# A minibinder on the loops of an ASCH domain

The surface covered by this 66-residue minibinder consisted mostly of loops, bordered by a short stretch of strand and part of a helix. It belonged to an ASCH domain-containing protein and offered a mixture of hydrophobic side chains, acidic side chains and exposed backbone.

Target sequence: MLEQVLLSLRNWFVAGKRTGRVRIEGGRLVPPAGLDLKEGQYIRITGSTFNDGLHSWPYNGLTDEEFVGTVWALAVPQAVVDLADEIAAWQAEHAEELDSPYASESFGGYSYTRVGSDGRPLTWRQQFKARLDPWRKL

Starting binder sequence: SAERFLKPFKQFLKNGPDNYWAKRNFARRFMLFSEEEREEFISLLSPEDAEEFKKLMEEYLKEERQ

Structure prediction before any mutation:
């Protein structure tokens, strides 16, 4: 969920970056020279065939590769991480309700599912808009 | 060619194919295959790995519709 939130915000909270030759060995990023990576932070990889996107640091599940691209050190605020976790929990609960044989956008007048102006169930982007908007980049 | 993805895909399966980012990265690249490239790639896989490939693609298409 966190990656989808950062994409929606168009804000990756970049603290630093290194563009150049990037190497993944034994499933793990070789830290680029001059990029200060701390245990427990997030990184973003771009320009890779196999490894683009948001990752924890350190992480062992990458695919071995050598490429020209960018490694982004991220300083994601804890409040944004926590919000992404709340959205994930809401989305799991919401999906479960929609899969019920008795489910609808409205349960006989006891609707717990909010709907958009088009009568469809709200997306997480719509549901959490007011809490997401302060973090957006324009 | 599709052959260049064979070793990386086997590493992905060995590392545990349930990783969200790895699944998304491979599925996105496999969506760029022509029908000929897809058939070629599948022909290079064991029956078991070919099933994992199909499963990955089905899951990706479901997620993109959500």
């Amino acid at each position: 969920m966190l990656e989808q939130v950062l994409l929606s915000l168009r804000n990756w909270f970049v603290a630093g970056k290194r563009t150049g030759r990037v190497r993944i060995e034994g499933g793990r990023l070789v830290p680029p020279a001059g990029l200060d990576l701390k245990e427990g932070q997030y990184i973003r990889i771009t320009g890779s065939t196999f490894n683009d996107g948001l990752h924890s640091w350190p992480y062992n599940g990458l695919t071995d590769e050598e490429f020209v691209g960018t490694v982004w050190a991220l300083a994601v605020p804890q409040a944004v991480v926590d919000l992404a976790d709340e959205i994930a929990a809401w989305q799991a609960e919401h999906a479960e309700e929609l899969d019920s044989p008795y489910a609808s956008e409205s349960f006989g007048g006891y609707s717990y599912t909010r709907v958009g102006s088009d009568g469809r169930p709200l997306t997480w982007r719509q549901q959490f808009k007011a809490r997401l908007d302060p973090w957006r980049k324009l | 060619s599709a052959e260049r993805f064979l070793k990386p895909f086997k590493q992905f399966l060995k590392n545990g194919p349930d990783n969200y980012w790895a699944k998304r990265n491979f599925a996105r690249r496999f969506m760029l295959f022509s029908e000929e490239e897809r058939e070629e790639f599948i022909s290079l896989l064991s029956p078991e790995d070919a099933e994992e490939f199909k499963k990955l693609m089905e899951e990706y298409l479901k997620e993109e519709r959500q």

Every structure described here, and every gain, loss or tie, was estimated by computation rather than measured. Each variant carried edits to the binder and was compared with the reference, the best design up to that point.

## The target's Phe50 and its surroundings

The first variant was Phe26Ser + Arg28Met, in the binder's second helix. Phe26 had rested against the target's Phe50 and Thr63, while Arg28 had only grazed its Asp52. The variant ranked lower, and no reliable binding pose emerged. Losing an aromatic ring beside Phe50 was a plausible cause, although neither edit was tested alone.

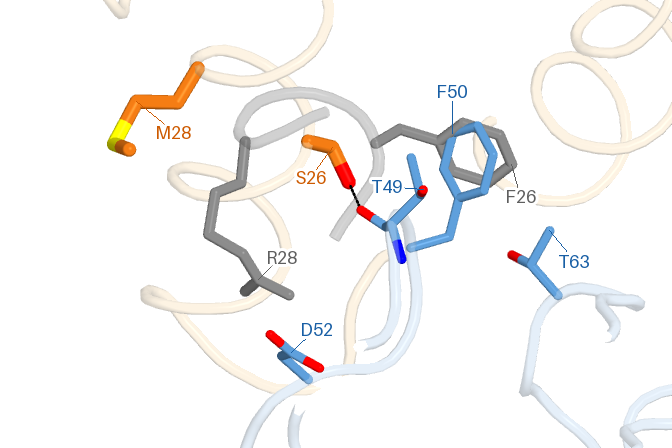
Phe26Ser + Arg28Met, with old side chains in gray, new ones in orange, and the target's Thr49, Phe50, Asp52 and Thr63 in blue. Dashes in these pictures mark polar contacts in a single prediction; the text goes by what most predictions agree on, which may be fewer bonds.

Phe5Tyr + Arg24Met altered a first-helix ring that lay on the target's Thr49 and Phe50, and an arginine that brushed its Glu3. Predicted binding was weaker, and the binder could not be placed with confidence. Burying tyrosine's hydroxyl may have been costly, but the methionine could also have contributed.

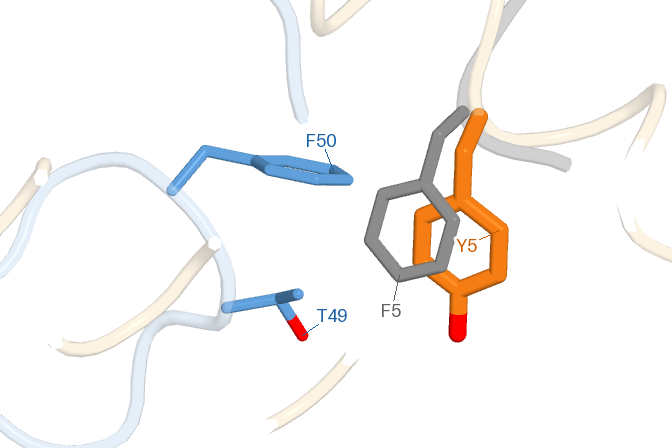
Phe5Tyr beside the target's Thr49 and Phe50.

Gln11Ser shortened a first-helix residue that lay against the target's Thr63 and Asp64, hydrogen bonding to both the side chain and backbone of Asp64. This edit ranked lower and left the pose uncertain. Serine can also form hydrogen bonds, but it probably lacked the reach.

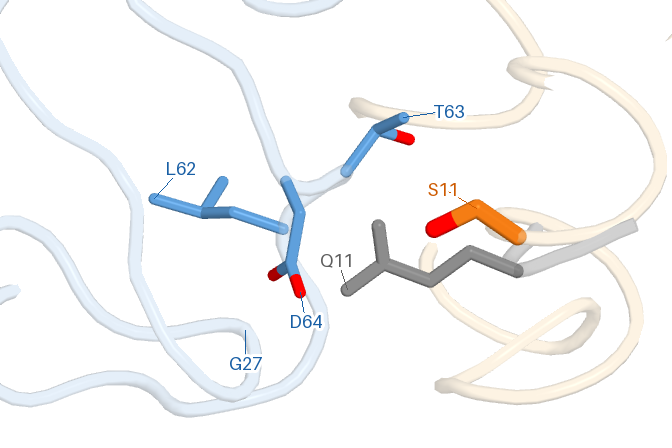
Gln11Ser with the target's Leu62, Thr63 and Asp64.

Arg29Ser replaced a second-helix arginine that leaned on the target's Thr49 and hydrogen bonded to the backbone of its Ser48 and Thr49. The ranking was essentially unchanged, and the starting design remained the reference. Serine only skimmed Thr49, which suggested that the arginine's bonds had added little, as often happens when water can take their place.

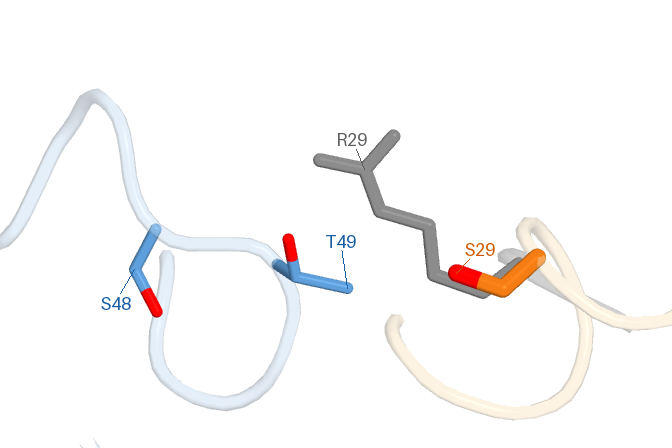
Arg29Ser next to the target's Ser48 and Thr49.

Phe5Leu exchanged the ring on the target's Thr49 and Phe50 for a branched aliphatic group. The variant was predicted to bind more weakly, without a dependable pose. Hydrophobicity alone seemed insufficient here, perhaps because a broad, flat ring fitted Phe50 better.

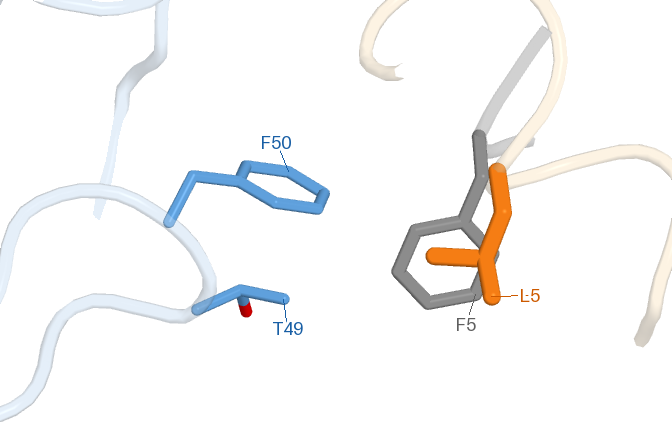
Phe5Leu beside the target's Thr49 and Phe50.

## The binder's second helix and the target's Asn51 to Leu62

Ala22Leu enlarged a second-helix residue that had no consistent contact with the target. It ranked far higher and became the reference. Leu22 reached the target's Leu62, probably burying hydrophobic surface in a space that alanine had left open. Elsewhere, the binder's Trp21 gained contact with the target's Gly53, while Phe5 and Asn25 drew away from the target's Thr49 and Asn51, respectively.

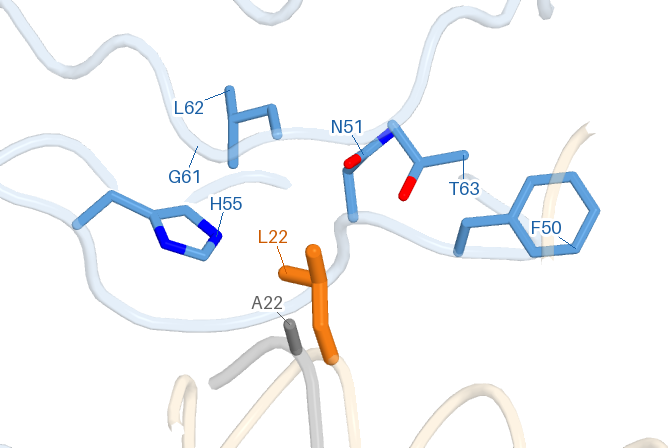
Ala22Leu among the target's Phe50, Asn51, His55 and Leu62.

Next came Trp21Val + Arg29Val. Trp21 had covered the target's Glu3, Gly53, Leu54 and His55, with hydrogen bonds to Glu3 and the Leu54 backbone, and Arg29 had rested on the target's Thr49. The pair was predicted to bind more tightly, and both edits were carried forward. Val21 retained contact with Gly53 and His55, while Val29 scarcely reached Thr49. The binder's Arg24 now formed a salt bridge with the target's Glu3 and a hydrogen bond to its Asp52 backbone. Removing the bulky indole may have made room for this arginine, though the two valines were not tested separately.

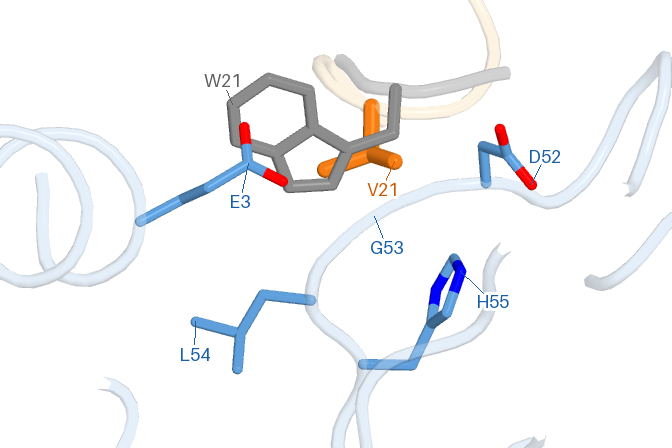
Trp21Val with the target's Glu3, Asp52, Gly53, Leu54 and His55.

Arg24Asn + Asn25Ile + Phe26Tyr changed consecutive binder residues. Arg24 had engaged the target's Glu3 and Asp52, Asn25 had touched its Phe50 and bonded to the backbone of Phe50 and Asp52, and Phe26 had sat against its Phe50 and Thr63. The variant ranked far lower, with no trustworthy pose. Asparagine cannot supply arginine's charge, and isoleucine has no side-chain hydrogen bonding groups, so lost polar pairing was one likely factor.

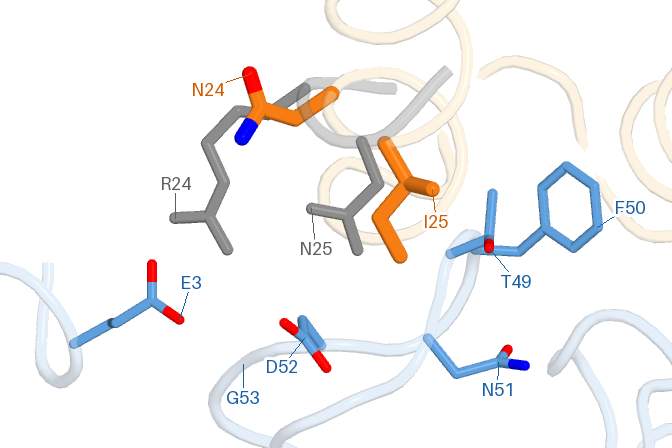
Asn25Ile and Arg24Asn, laid onto the earlier design's pose, near the target's Glu3, Phe50 and Asp52.

In Asn15Leu + Leu22Phe + Asn25Arg, the first edit removed an amide that touched the target's Gly61 and bonded to its Leu62 backbone. Leu22 had contacted the target's Asn51 and Leu62, and Asn25 had held the backbone of its Phe50 and Asp52. Predicted binding was much weaker, and the placement was unresolved. Lost backbone bonds or crowding by larger side chains could each have been responsible.

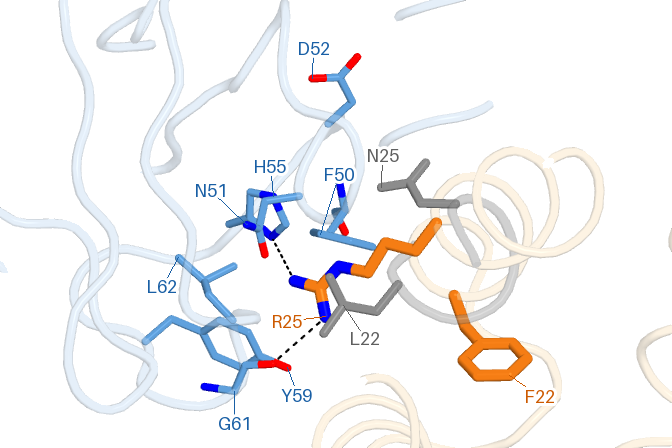
Asn25Arg and Leu22Phe with the target's Phe50, Asn51, Asp52 and Leu62.

Asn15Phe + Val21Glu + Arg24Tyr replaced the amide at the target's Gly61 and Leu62, the valine on its Gly53 and His55, and the arginine paired with its Glu3. This combination ranked far lower and yielded no convincing complex. Removing a positive charge and adding a negative one near the acidic Glu3 and Asp52 was probably unfavorable, whatever the phenylalanine contributed.

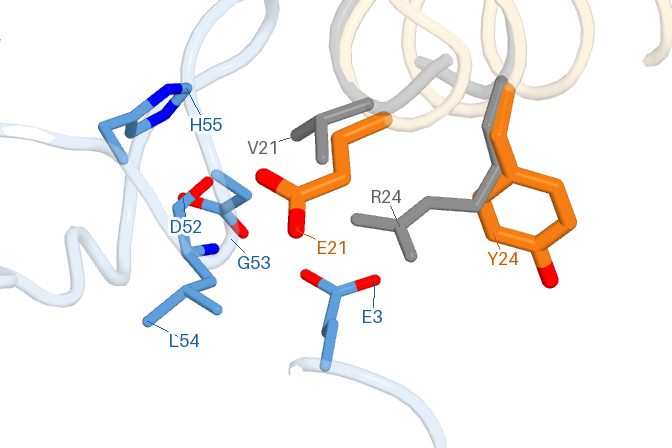
Val21Glu and Arg24Tyr, laid onto the earlier design's pose, near the target's Glu3, Asp52, Gly53 and His55.

Asn19Leu + Asn25Tyr exchanged a loop asparagine bonded to the target's Tyr59 and the helical asparagine bonded to its Phe50 and Asp52 backbone. The variant was predicted to bind much more weakly, and its position on the target was uncertain. Every variant that replaced Asn25 fared this way, suggesting that a compact amide suited the site, although other edits always accompanied the change.

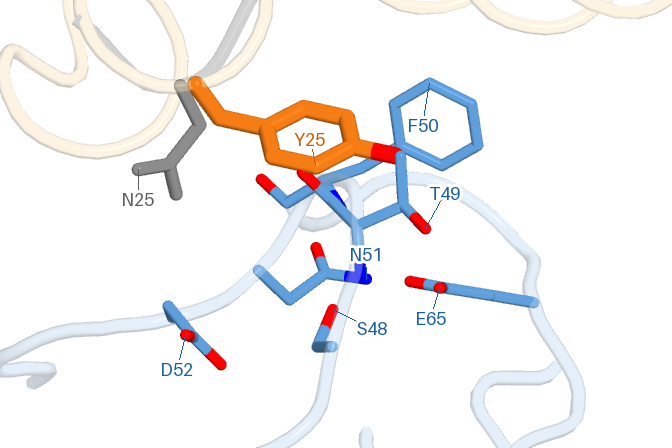
Asn25Tyr, laid onto the earlier design's pose, beside the target's Thr49, Phe50, Asn51 and Asp52.

## The binder's first helix and position 21

Pro8Ala + Glu35Lys + Arg38Gln combined an edit at the proline lying on the target's Phe50 with edits at third-helix positions that had no lasting target contact. It ranked lower. Ala8 still touched Phe50, and the binder's Arg4 gained a salt bridge to the target's Glu65. Alanine may have covered the aromatic ring less well, though the charge changes could also have mattered.

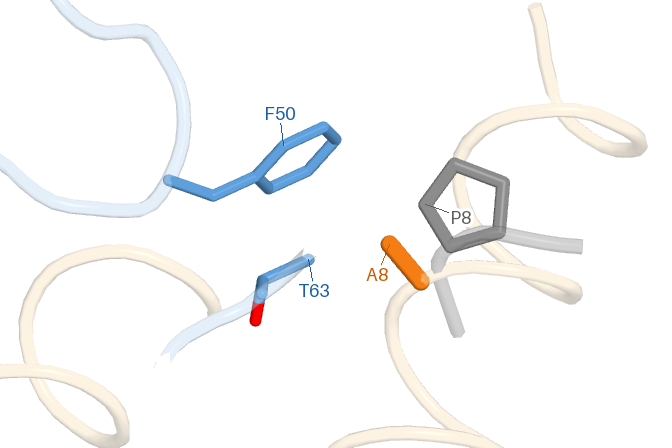
Pro8Ala with the target's Phe50 and Thr63.

Pro8Ala + Val21Asn changed the same proline along with the valine on the target's Gly53 and His55. This pair ranked far lower. Ala8 kept its Phe50 contact, and Asn21 touched Gly53 while hydrogen bonding to the target's Glu3 and Leu54 backbone. The binder's Arg4 again paired with the target's Glu65 and Asn19 settled against its Tyr59, but Arg24 lost its bond to the target's Asp52 backbone. The added polar contacts may not have repaid the cost of shedding water.

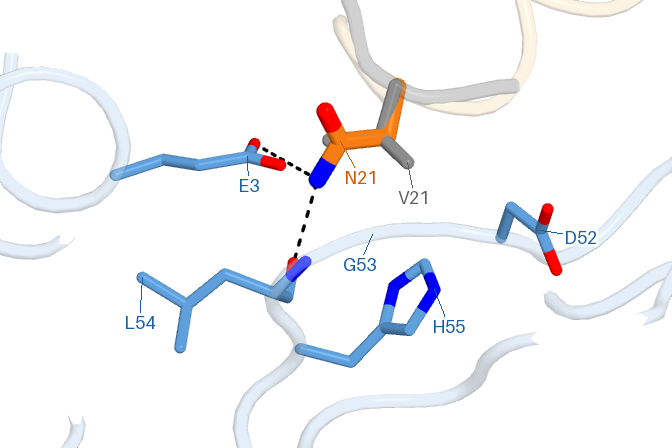
Val21Asn with the target's Glu3, Gly53, Leu54 and His55.

Gln11Tyr + Arg24Tyr put rings in place of the glutamine, now bonded to the target's Leu62 backbone as well as Asp64, and the arginine engaging its Glu3 and Asp52. Much weaker binding was predicted, with no reliable pose. Rigid, uncharged tyrosines probably could not reproduce those polar interactions.

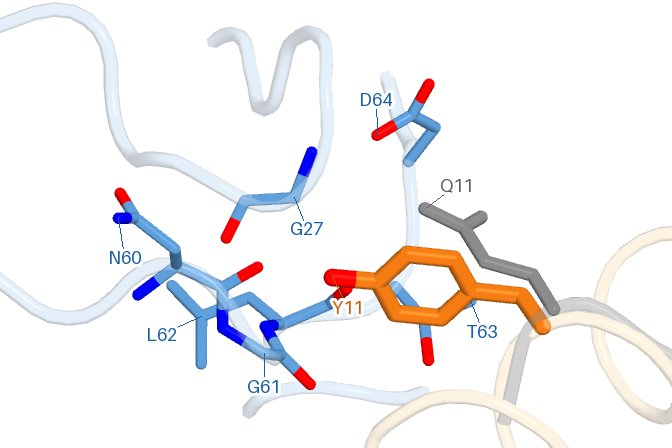
Gln11Tyr, laid onto the earlier design's pose, near the target's Leu62, Thr63 and Asp64.

Pro17Lys + Val21Trp + Val29Arg altered a loop proline without stable target contacts and restored two starting residues. Val21 had lain on the target's Gly53 and His55, and Val29 had grazed its Thr49. The variant ranked far lower. Trp21 bonded to the target's Leu54 backbone and Arg29 to its Ser48 and Thr49 backbone. However, the binder's Arg24 lost its salt bridge, and Asn15 lost hold of the target's Gly61 and Leu62. This fitted the idea that tryptophan competed with Arg24 for the target's Glu3, although the loop edit may have contributed.

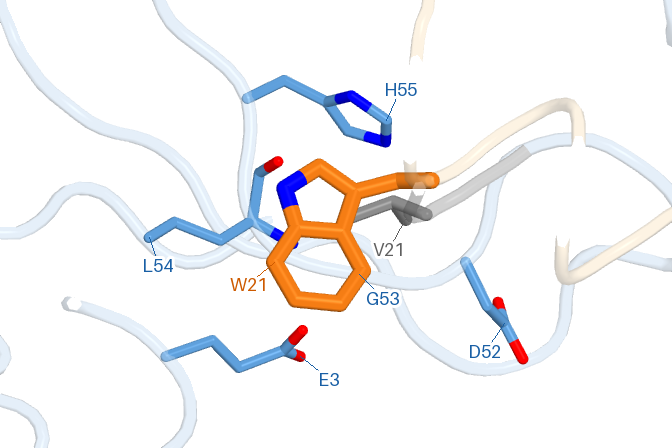
Val21Trp beside the target's Glu3, Gly53, Leu54 and His55.

Lys14Gly removed a first-helix side chain that made no persistent target contact. Predicted binding was far weaker. Gly14 made none either, and the binder's Asn15 gained a hydrogen bond to the target's Gly61 backbone, so the contacts did not explain the result. Glycine's flexibility may have destabilized this part of the helix.

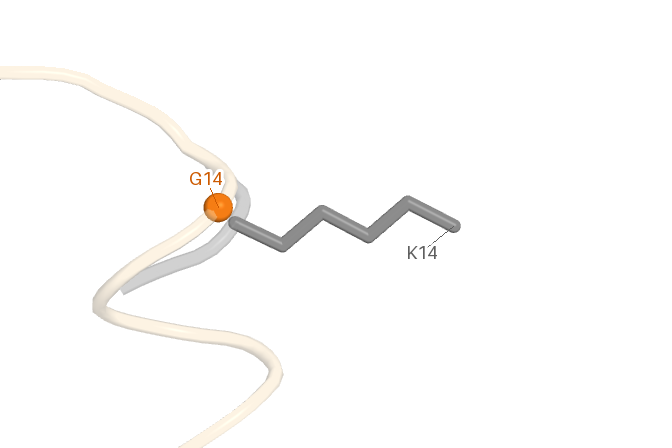
Lys14Gly, with the old binder laid onto the new pose and no target residue close enough to draw.

Val21Arg placed a long, positive side chain where valine had met the target's Gly53 and His55. It ranked lower. Arg21 formed a salt bridge with the target's Glu3 and touched its Asp52 and Gly53, but the binder's Arg24 lost its bonds to Glu3 and Asp52, and Gln11 lost its bond to the target's Leu62 backbone. The new arginine apparently displaced a better-placed one.

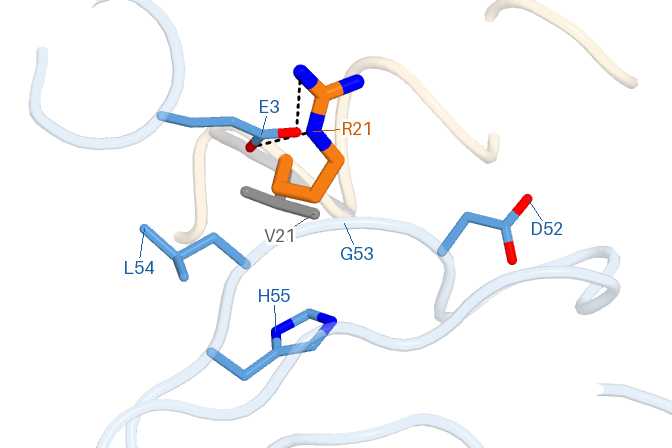
Val21Arg with the target's Glu3, Asp52, Gly53 and His55.

## The periphery and the Phe50 patch

Ala2Val + Ala27Gly + Glu63Trp changed residues in the binder's first, second and fourth helices, none in regular contact with the target. The variant was predicted to bind more tightly and became the reference. The new residues also lacked steady contacts, so the interface offered no explanation. An effect on the binder's own fold was possible, but no single edit could be credited.

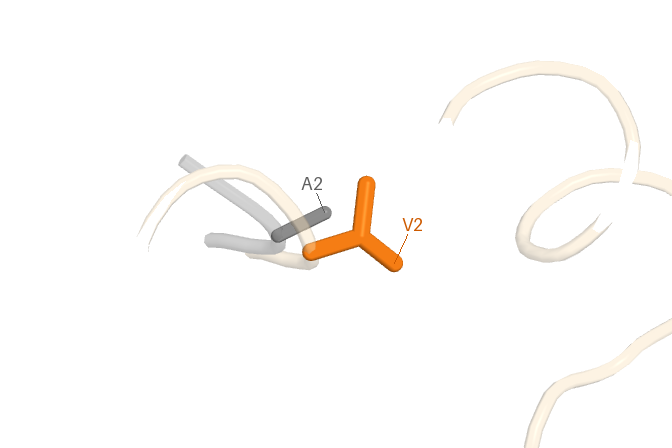
Ala2Val, with no target residue close enough to draw.

Pro8Ala was then made alone, at the proline resting on the target's Phe50. It ranked far lower than the new reference. Ala8 still met Phe50, while the binder's Tyr20 and Arg28 gained hydrogen bonds to the target's Gln4 and Thr49 backbone, respectively. The contacts alone did not account for the drop. Since every variant containing Ala8 ranked lower, proline's ring probably supplied a fit or backbone shape that alanine could not.

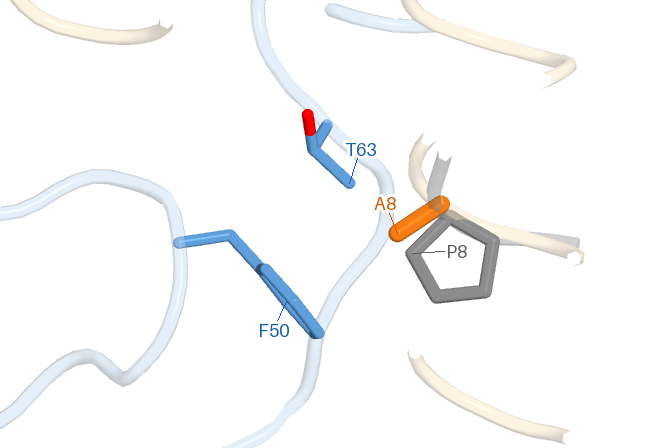
Pro8Ala beside the target's Phe50 and Thr63.

## The interface as a whole

The best design carried Ala2Val + Trp21Val + Ala22Leu + Ala27Gly + Arg29Val + Glu63Trp. It ranked far higher than the start, and its interface was predicted with confidence.

Final binder sequence: SVERFLKPFKQFLKNGPDNYVLKRNFGRVFMLFSEEEREEFISLLSPEDAEEFKKLMEEYLKWERQ

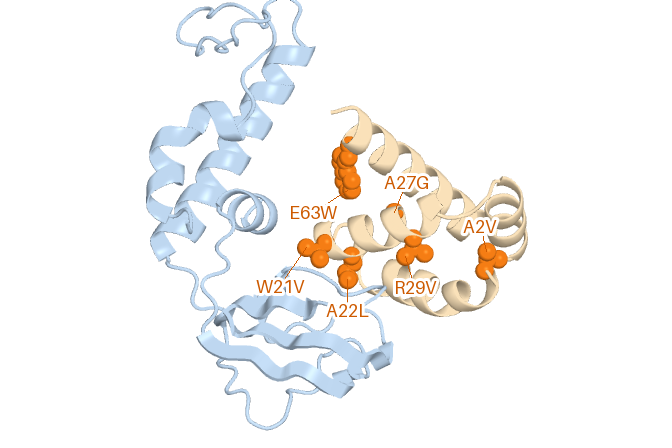
The final complex, with the target in pale blue, the binder in pale orange and side chains that differ from the start as orange spheres.

The predictions favored a binder that surrounded the target's Phe50 with rings, supplied by Phe5, Pro8 and Phe26, and reached the target's Leu62 with a medium-sized hydrophobic residue, Leu22. Around this center they favored amides that bonded to the target's loops: Gln11 most clearly, and Asn15, Asn19 and Asn25 on the evidence of combined edits. Near the target's acidic Glu3 and Asp52, the preferred arrangement was a positive Arg24 beside a small, nonpolar Val21. Binder position 29 appeared tolerant of smaller side chains.

The predictions disfavored replacing those rings, shortening Gln11, exchanging the interface amides for bulky groups, putting glycine at binder position 14, or placing a large or polar residue at position 21. Extra hydrogen bonds and salt bridges did not guarantee tighter predicted binding, particularly when a neighboring residue lost its own.